# Side-chain swaps in a minibinder against Brucella VapC

The surface this binder covers on the Brucella ribonuclease VapC is almost entirely helical. It combines a patch of leucines, isoleucines and a tyrosine with a scattering of polar and charged side chains. The binder has 86 residues and meets that surface mainly with its first two helices. All structures and binding effects here are model predictions, and none is an experimental finding.

Target sequence: MYIDASAIVAIIIDEQDAAHLLTKLKQSAKPIYYSPVTFFEASVSIARQYANDTVGPQAPIAPEHIQNAQRLVEQLLKTLNAREVTVAAKTGRIAVETAATYGKVVAHPARLNMGDCFVYACTKELRIPLLCKGNDFPQTDIELA

Starting binder: MLSIREMADELVAHARRKGKNVKKHIKTFLKYASVIFKAKVDQNKGDPLYALKKELLAKLKELLNAEDEEIYEEALEIFEVLEKSQ

Each mutant is compared with the baseline, meaning the best design up to that point.

## E to D at position 10

E10, in the binder's first helix, forms a salt bridge with target R71. If aspartate is engineered in here, the target is predicted to find the binder an essentially unchanged partner, so E10 stays.

D10 keeps the charge but is one carbon shorter and makes no steady target contact. This suggests the bridge contributes little.

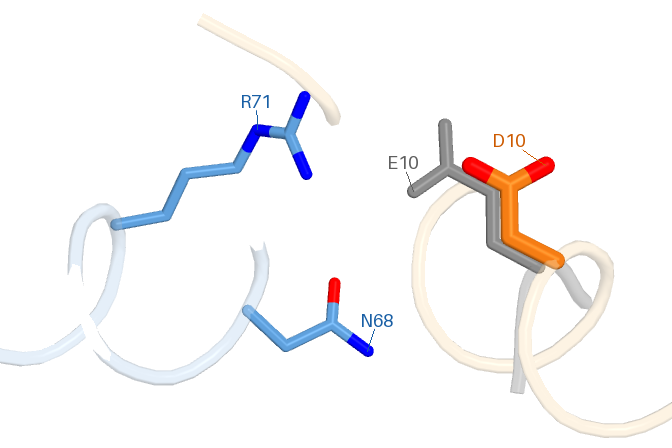
E to D at position 10 near target N68 and R71, with the old side chain gray, the new one orange and target residues blue. Throughout, dashed lines are the polar contacts of just the one model drawn; the text goes by what most predictions agree on, which may be fewer bonds.

## K to L at position 20

K20, in the loop between the binder's first two helices, only grazes target V55. The leucine variant is a keeper: it is predicted to bind far better and becomes the baseline.

L20 rests against V55, plausibly because a branched hydrocarbon covers valine better than a flexible, charged lysine does. Binder L11 and F29 also gain contacts with target E64 and N68 respectively, although binder K24 loses its hydrogen bond to the backbone of target D53.

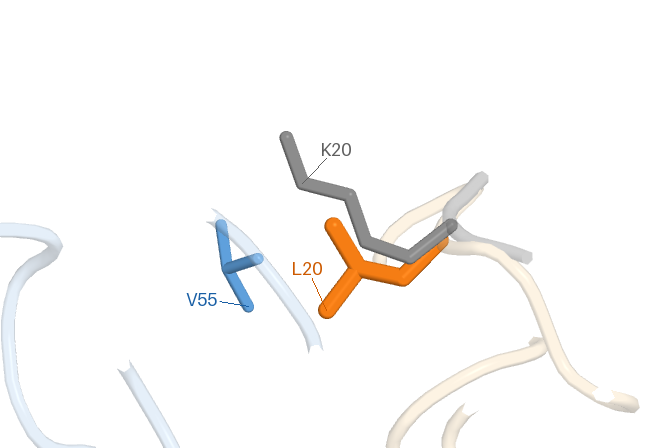
K to L at position 20, beside target V55.

## Y to R at position 32

Y32, in the binder's second helix, nestles among target I12, I13, I46, Y50 and L72 and hydrogen-bonds to D53. Introduce arginine and what you get is a predicted decline in binding, so the tyrosine stays.

R32 makes a salt bridge with target D53 but loses I46 and L72. The charge pair probably cannot make up for the ring's broad coverage of this greasy pocket.

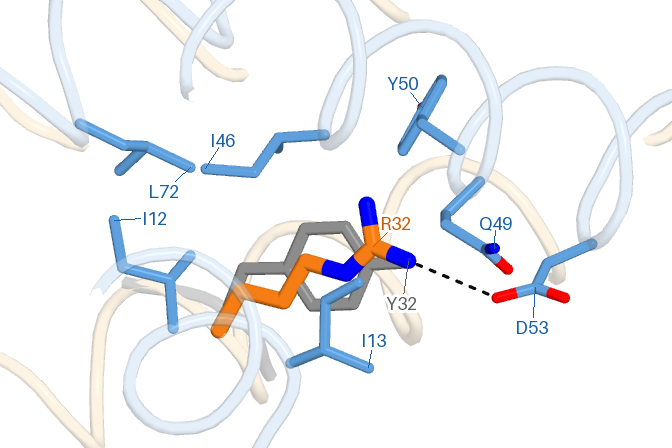
Y to R at position 32, among target I12, I13, I46, Q49, Y50, D53 and L72.

## I to F at position 36

One helical turn along, binder I36 sits against target L72, Q75 and L76. With phenylalanine engineered in, the binder is predicted to be a far looser partner, and the baseline stands.

F36 keeps only L76, while binder Y32 loses target L72 and binder V35 loses target I11. The rigid ring seems to fit poorly and unsettle its neighbours.

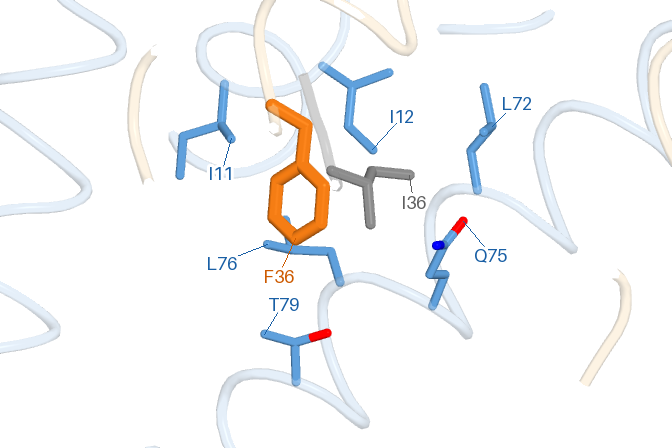
I to F at position 36, with target I11, I12, L72, Q75, L76 and T79.

## K to R at position 40

K40, further along the binder's second helix, leans on target T79. The arginine variant is predicted to bind better, so it joins L20 in the baseline.

R40 keeps that contact and adds hydrogen bonds to target Q75 and T79. The charge is unchanged, so the gain likely comes from the guanidinium group, which can donate hydrogen bonds in several directions.

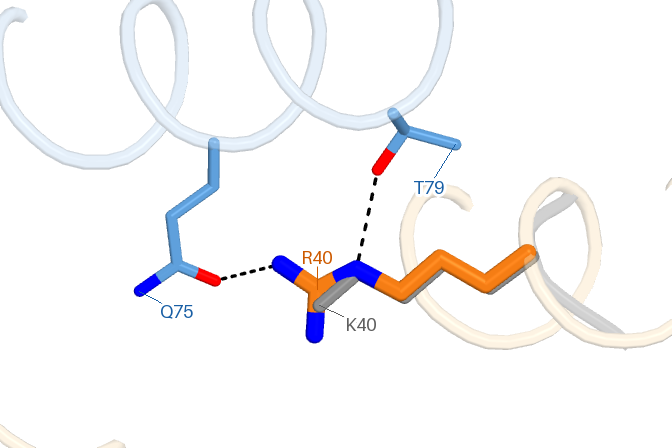
K to R at position 40, next to target Q75 and T79.

## F to Y at position 29

F29, in the binder's second helix, lies against target Y50 and L72. Introduce tyrosine and predicted binding declines, so F29 is retained.

Y29 keeps those contacts and reaches target N68, but binder R40 loses its hydrogen bond to target Q75. The added hydroxyl finds no hydrogen-bond partner on the target, so it may lose water without compensation.

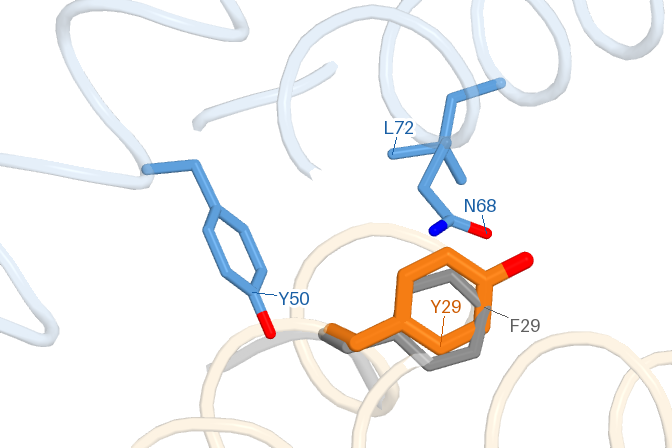
F to Y at position 29, with target Y50, N68 and L72.

## L to K at position 2

L2, in the binder's N-terminal loop, rests on target R71. If lysine goes in, the target is expected to find the binder a looser partner, so the swap is left out.

K2 still touches R71 but brings its own positive charge close, and repulsion is the likely cost. The hydrogen bond from binder R40 to target Q75 also disappears.

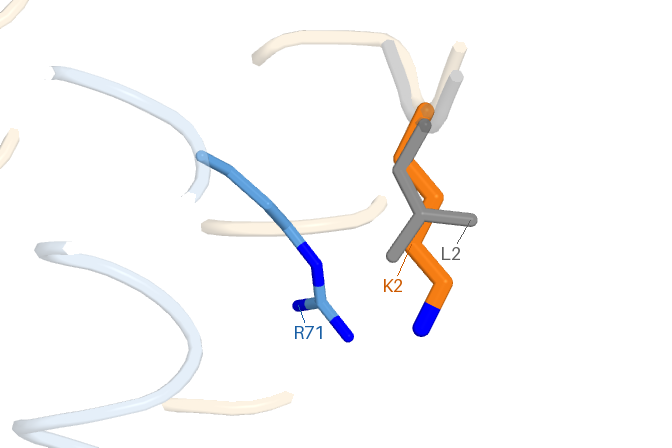
L to K at position 2, beside target R71.

## L to Q at position 11

L11, in the binder's first helix, contacts target Y50, E64 and N68. The glutamine variant is one to drop, with weaker predicted binding.

Q11 still touches Y50 and N68 and even hydrogen-bonds to Y50, but it loses E64. An amide is probably a poorer cover for the tyrosine ring than leucine's hydrocarbon.

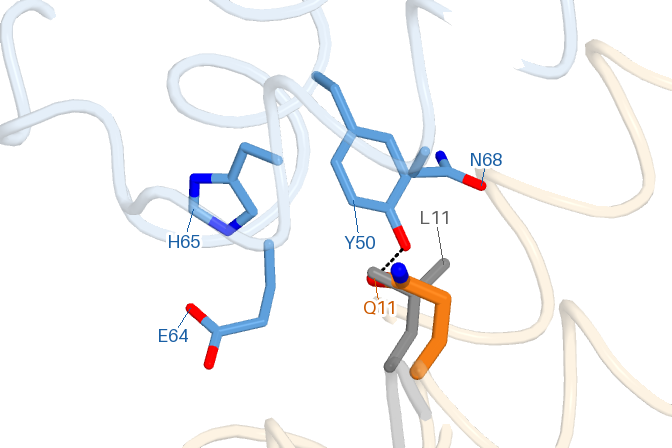
L to Q at position 11, with target Y50, E64, H65 and N68.

## H to K at position 25

H25, early in the binder's second helix, sits against target Y50 and T54, and its backbone hydrogen-bonds to Y50. Introduce lysine and you get a large drop in predicted binding, so histidine stays.

K25 preserves those contacts and adds a hydrogen bond to target H65, while binder L20 comes away from target V55. That loss may contribute, but the contacts do not fully explain so large an effect.

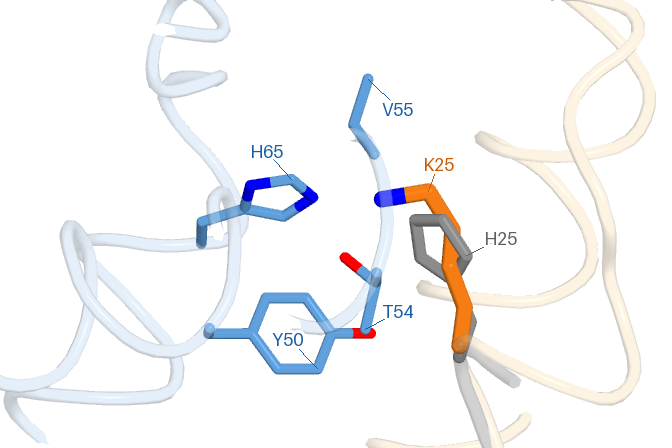
H to K at position 25, with target Y50, T54, V55 and H65.

## V to P at position 35

V35, in the binder's second helix, touches target I11 and D14. With proline engineered in, the binder is predicted to be a tighter partner, and the baseline now carries L20, P35 and R40.

P35 lies against target I11 and I12. Binder Y32 gives up target L72 but gains hydrogen bonds to the backbone of target Q49 and Y50. Proline usually disrupts helices, but here a small backbone adjustment may seat the tyrosine better.

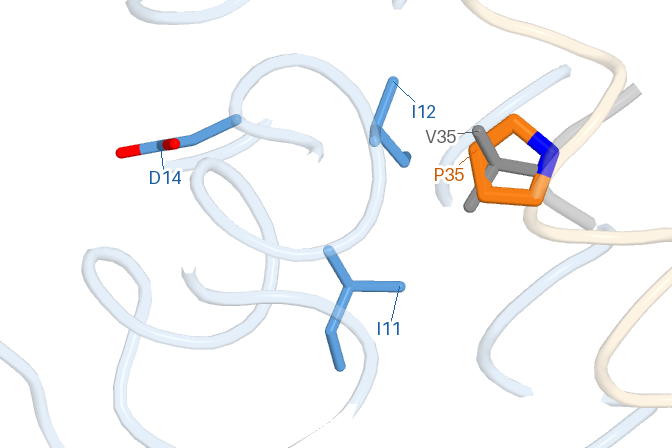
V to P at position 35, with target I11, I12 and D14.

## F to Y at position 29, with P35 present

On this baseline, binder F29 still contacts target Y50 and L72. The tyrosine variant is again predicted to bind worse and is dropped.

Y29 reaches target N68 as before, with no hydrogen bond to the target. This time binder M1, M7 and L11 lose contact with target Q75, N68 and Y50 respectively. The hydroxyl may be nudging the first helix aside.

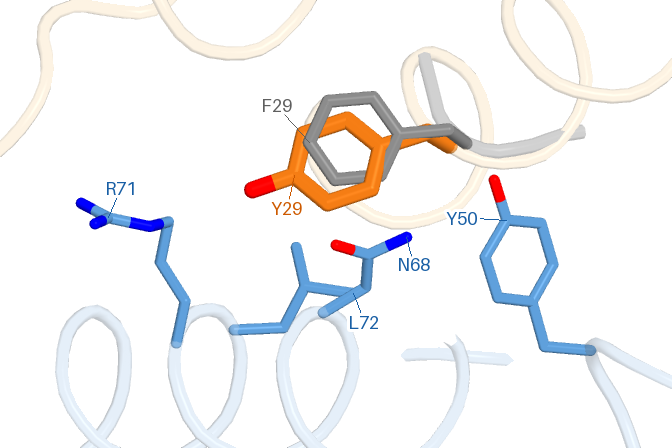
F to Y at position 29, with target Y50, N68, R71 and L72.

## L to V at position 2

Binder L2 touches target R71, and its backbone now hydrogen-bonds to target Q75. Introduce valine and there is no real shift in predicted binding, so L2 remains.

V2 keeps both interactions. Taken with the lysine mutant, this suggests that avoiding positive charge matters more here than exact size.

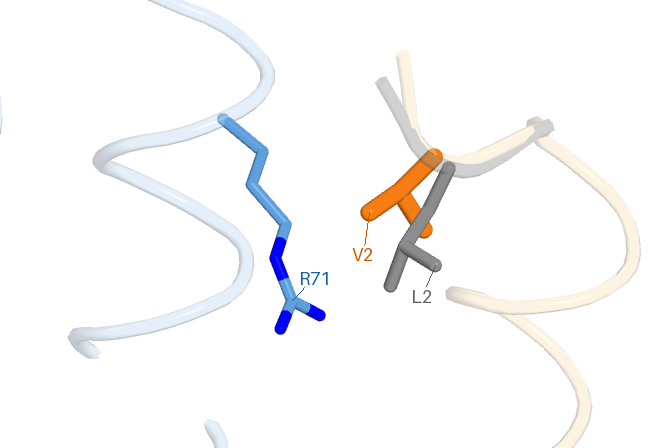
L to V at position 2, beside target R71.

## R to E at position 40

Binder R40 lies against target T79 and hydrogen-bonds to both Q75 and T79. If glutamate takes its place, the model predicts a looser partner, so arginine stays.

E40 still touches T79 but makes neither bond, and binder Q43 loses its bond to the target's T79 backbone. As with lysine, the apparent shortfall is arginine's reach and spread of hydrogen-bond donors.

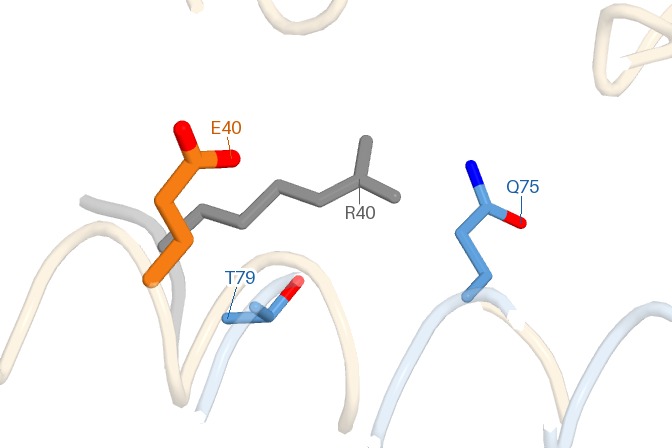
R to E at position 40, next to target Q75 and T79.

## K to E at position 31

K31, in the binder's second helix, only brushes target I12. The glutamate variant is predicted to bind worse and is not carried forward.

E31 is just as peripheral. Binder F29 loses target Y50 and binder Y32 gains target Q49, but these shifts offer no clear explanation.

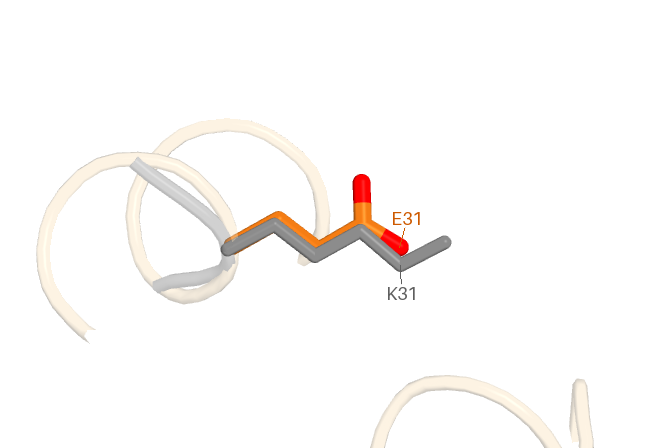
K to E at position 31, with no target residue close enough to be drawn.

## L to A at position 11

In the current baseline, binder L11 rests on target Y50 and N68. Introduce alanine and predicted binding falls, so leucine stays.

A11 hardly reaches either residue, and binder M7, H14 and L20 lose contact with target N68, A62 and V55 respectively. Together with the glutamine mutant, this points to a need for both bulk and nonpolar character.

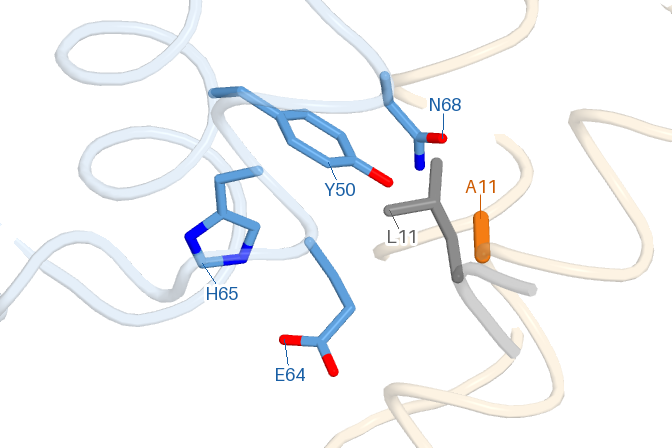
L to A at position 11, with target Y50, E64, H65 and N68.

## I to A at position 36

Binder I36 now contacts target I12 as well as L72, Q75 and L76. With alanine engineered in, the binder is predicted to be a far looser partner, and the baseline holds.

The model cannot place this mutant on the target with confidence, so its contacts are unknown. A methyl group presumably leaves a gap in the hydrophobic middle of the interface.

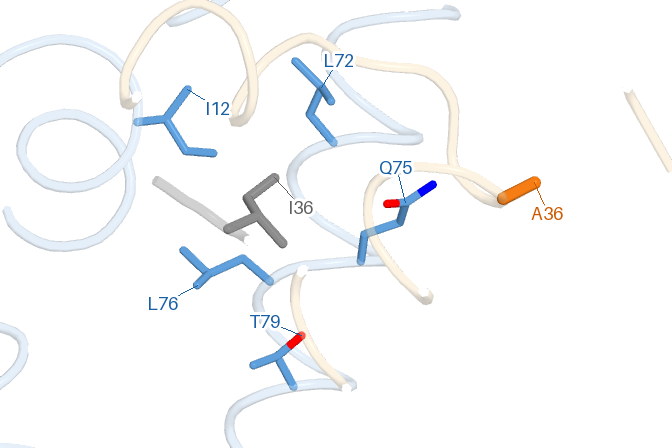
I to A at position 36, laid onto the baseline's pose, with target I12, L72, Q75, L76 and T79.

## I to F at position 36, with P35 and R40 present

Binder I36 starts from the same seat against target I12, L72, Q75 and L76. The phenylalanine variant is once more predicted to bind far worse and is dropped.

F36 touches only Q75, and binder R40 loses its hydrogen bonds to target Q75 and T79. Since both smaller and larger side chains fare badly, this site appears to select for shape.

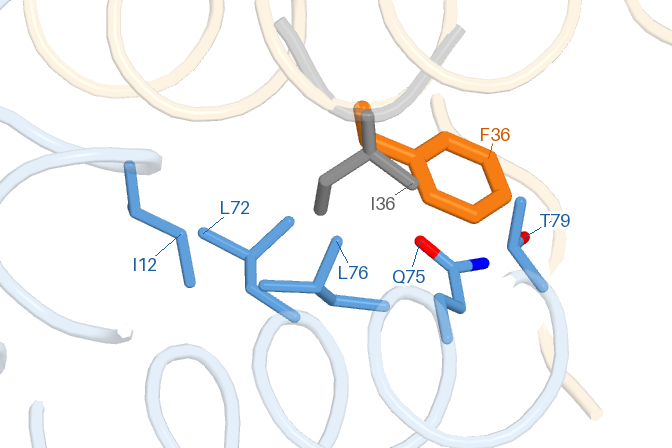
I to F at position 36, with target I12, L72, Q75, L76 and T79.

## The resulting design

The best design carries K to L at position 20, V to P at position 35 and K to R at position 40. It has a confidently modelled interface and is predicted to bind far better than the starting binder.

Final binder: MLSIREMADELVAHARRKGLNVKKHIKTFLKYASPIFKARVDQNKGDPLYALKKELLAKLKELLNAEDEEIYEEALEIFEVLEKSQ

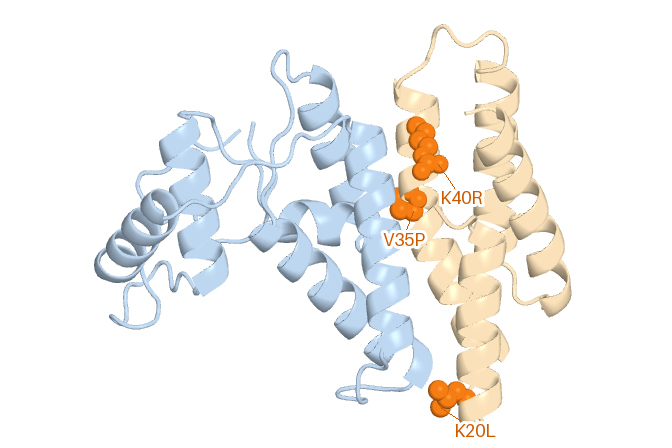
The final complex, with the target pale blue, the binder pale orange and the side chains that differ from the start as orange spheres.

## What this target wants

The predictions favor a closely fitted hydrophobic centre along the binder's second helix: isoleucine at 36 against target I12, L72 and L76, tyrosine at 32 in the neighbouring pocket, and phenylalanine at 29 and histidine at 25 against target Y50. Around that centre, they favor leucine at 11 on target Y50, leucine at 20 on target V55, proline at 35 by target I11 and I12, and arginine at 40 bonding to target Q75 and T79. Binder position 10 tolerates a shorter acid, and position 2 accepts valine.

On the binder, the predictions argue most strongly against alanine or phenylalanine at 36 and lysine at 25. They also disfavor lysine at 2, a small or polar residue at 11, a hydroxyl on the ring at 29, arginine at 32, and glutamate at 31 or 40. A new hydrogen bond or salt bridge is predicted to help when it adds to the existing fit, as at 40, but not when nonpolar contact is given up along the way.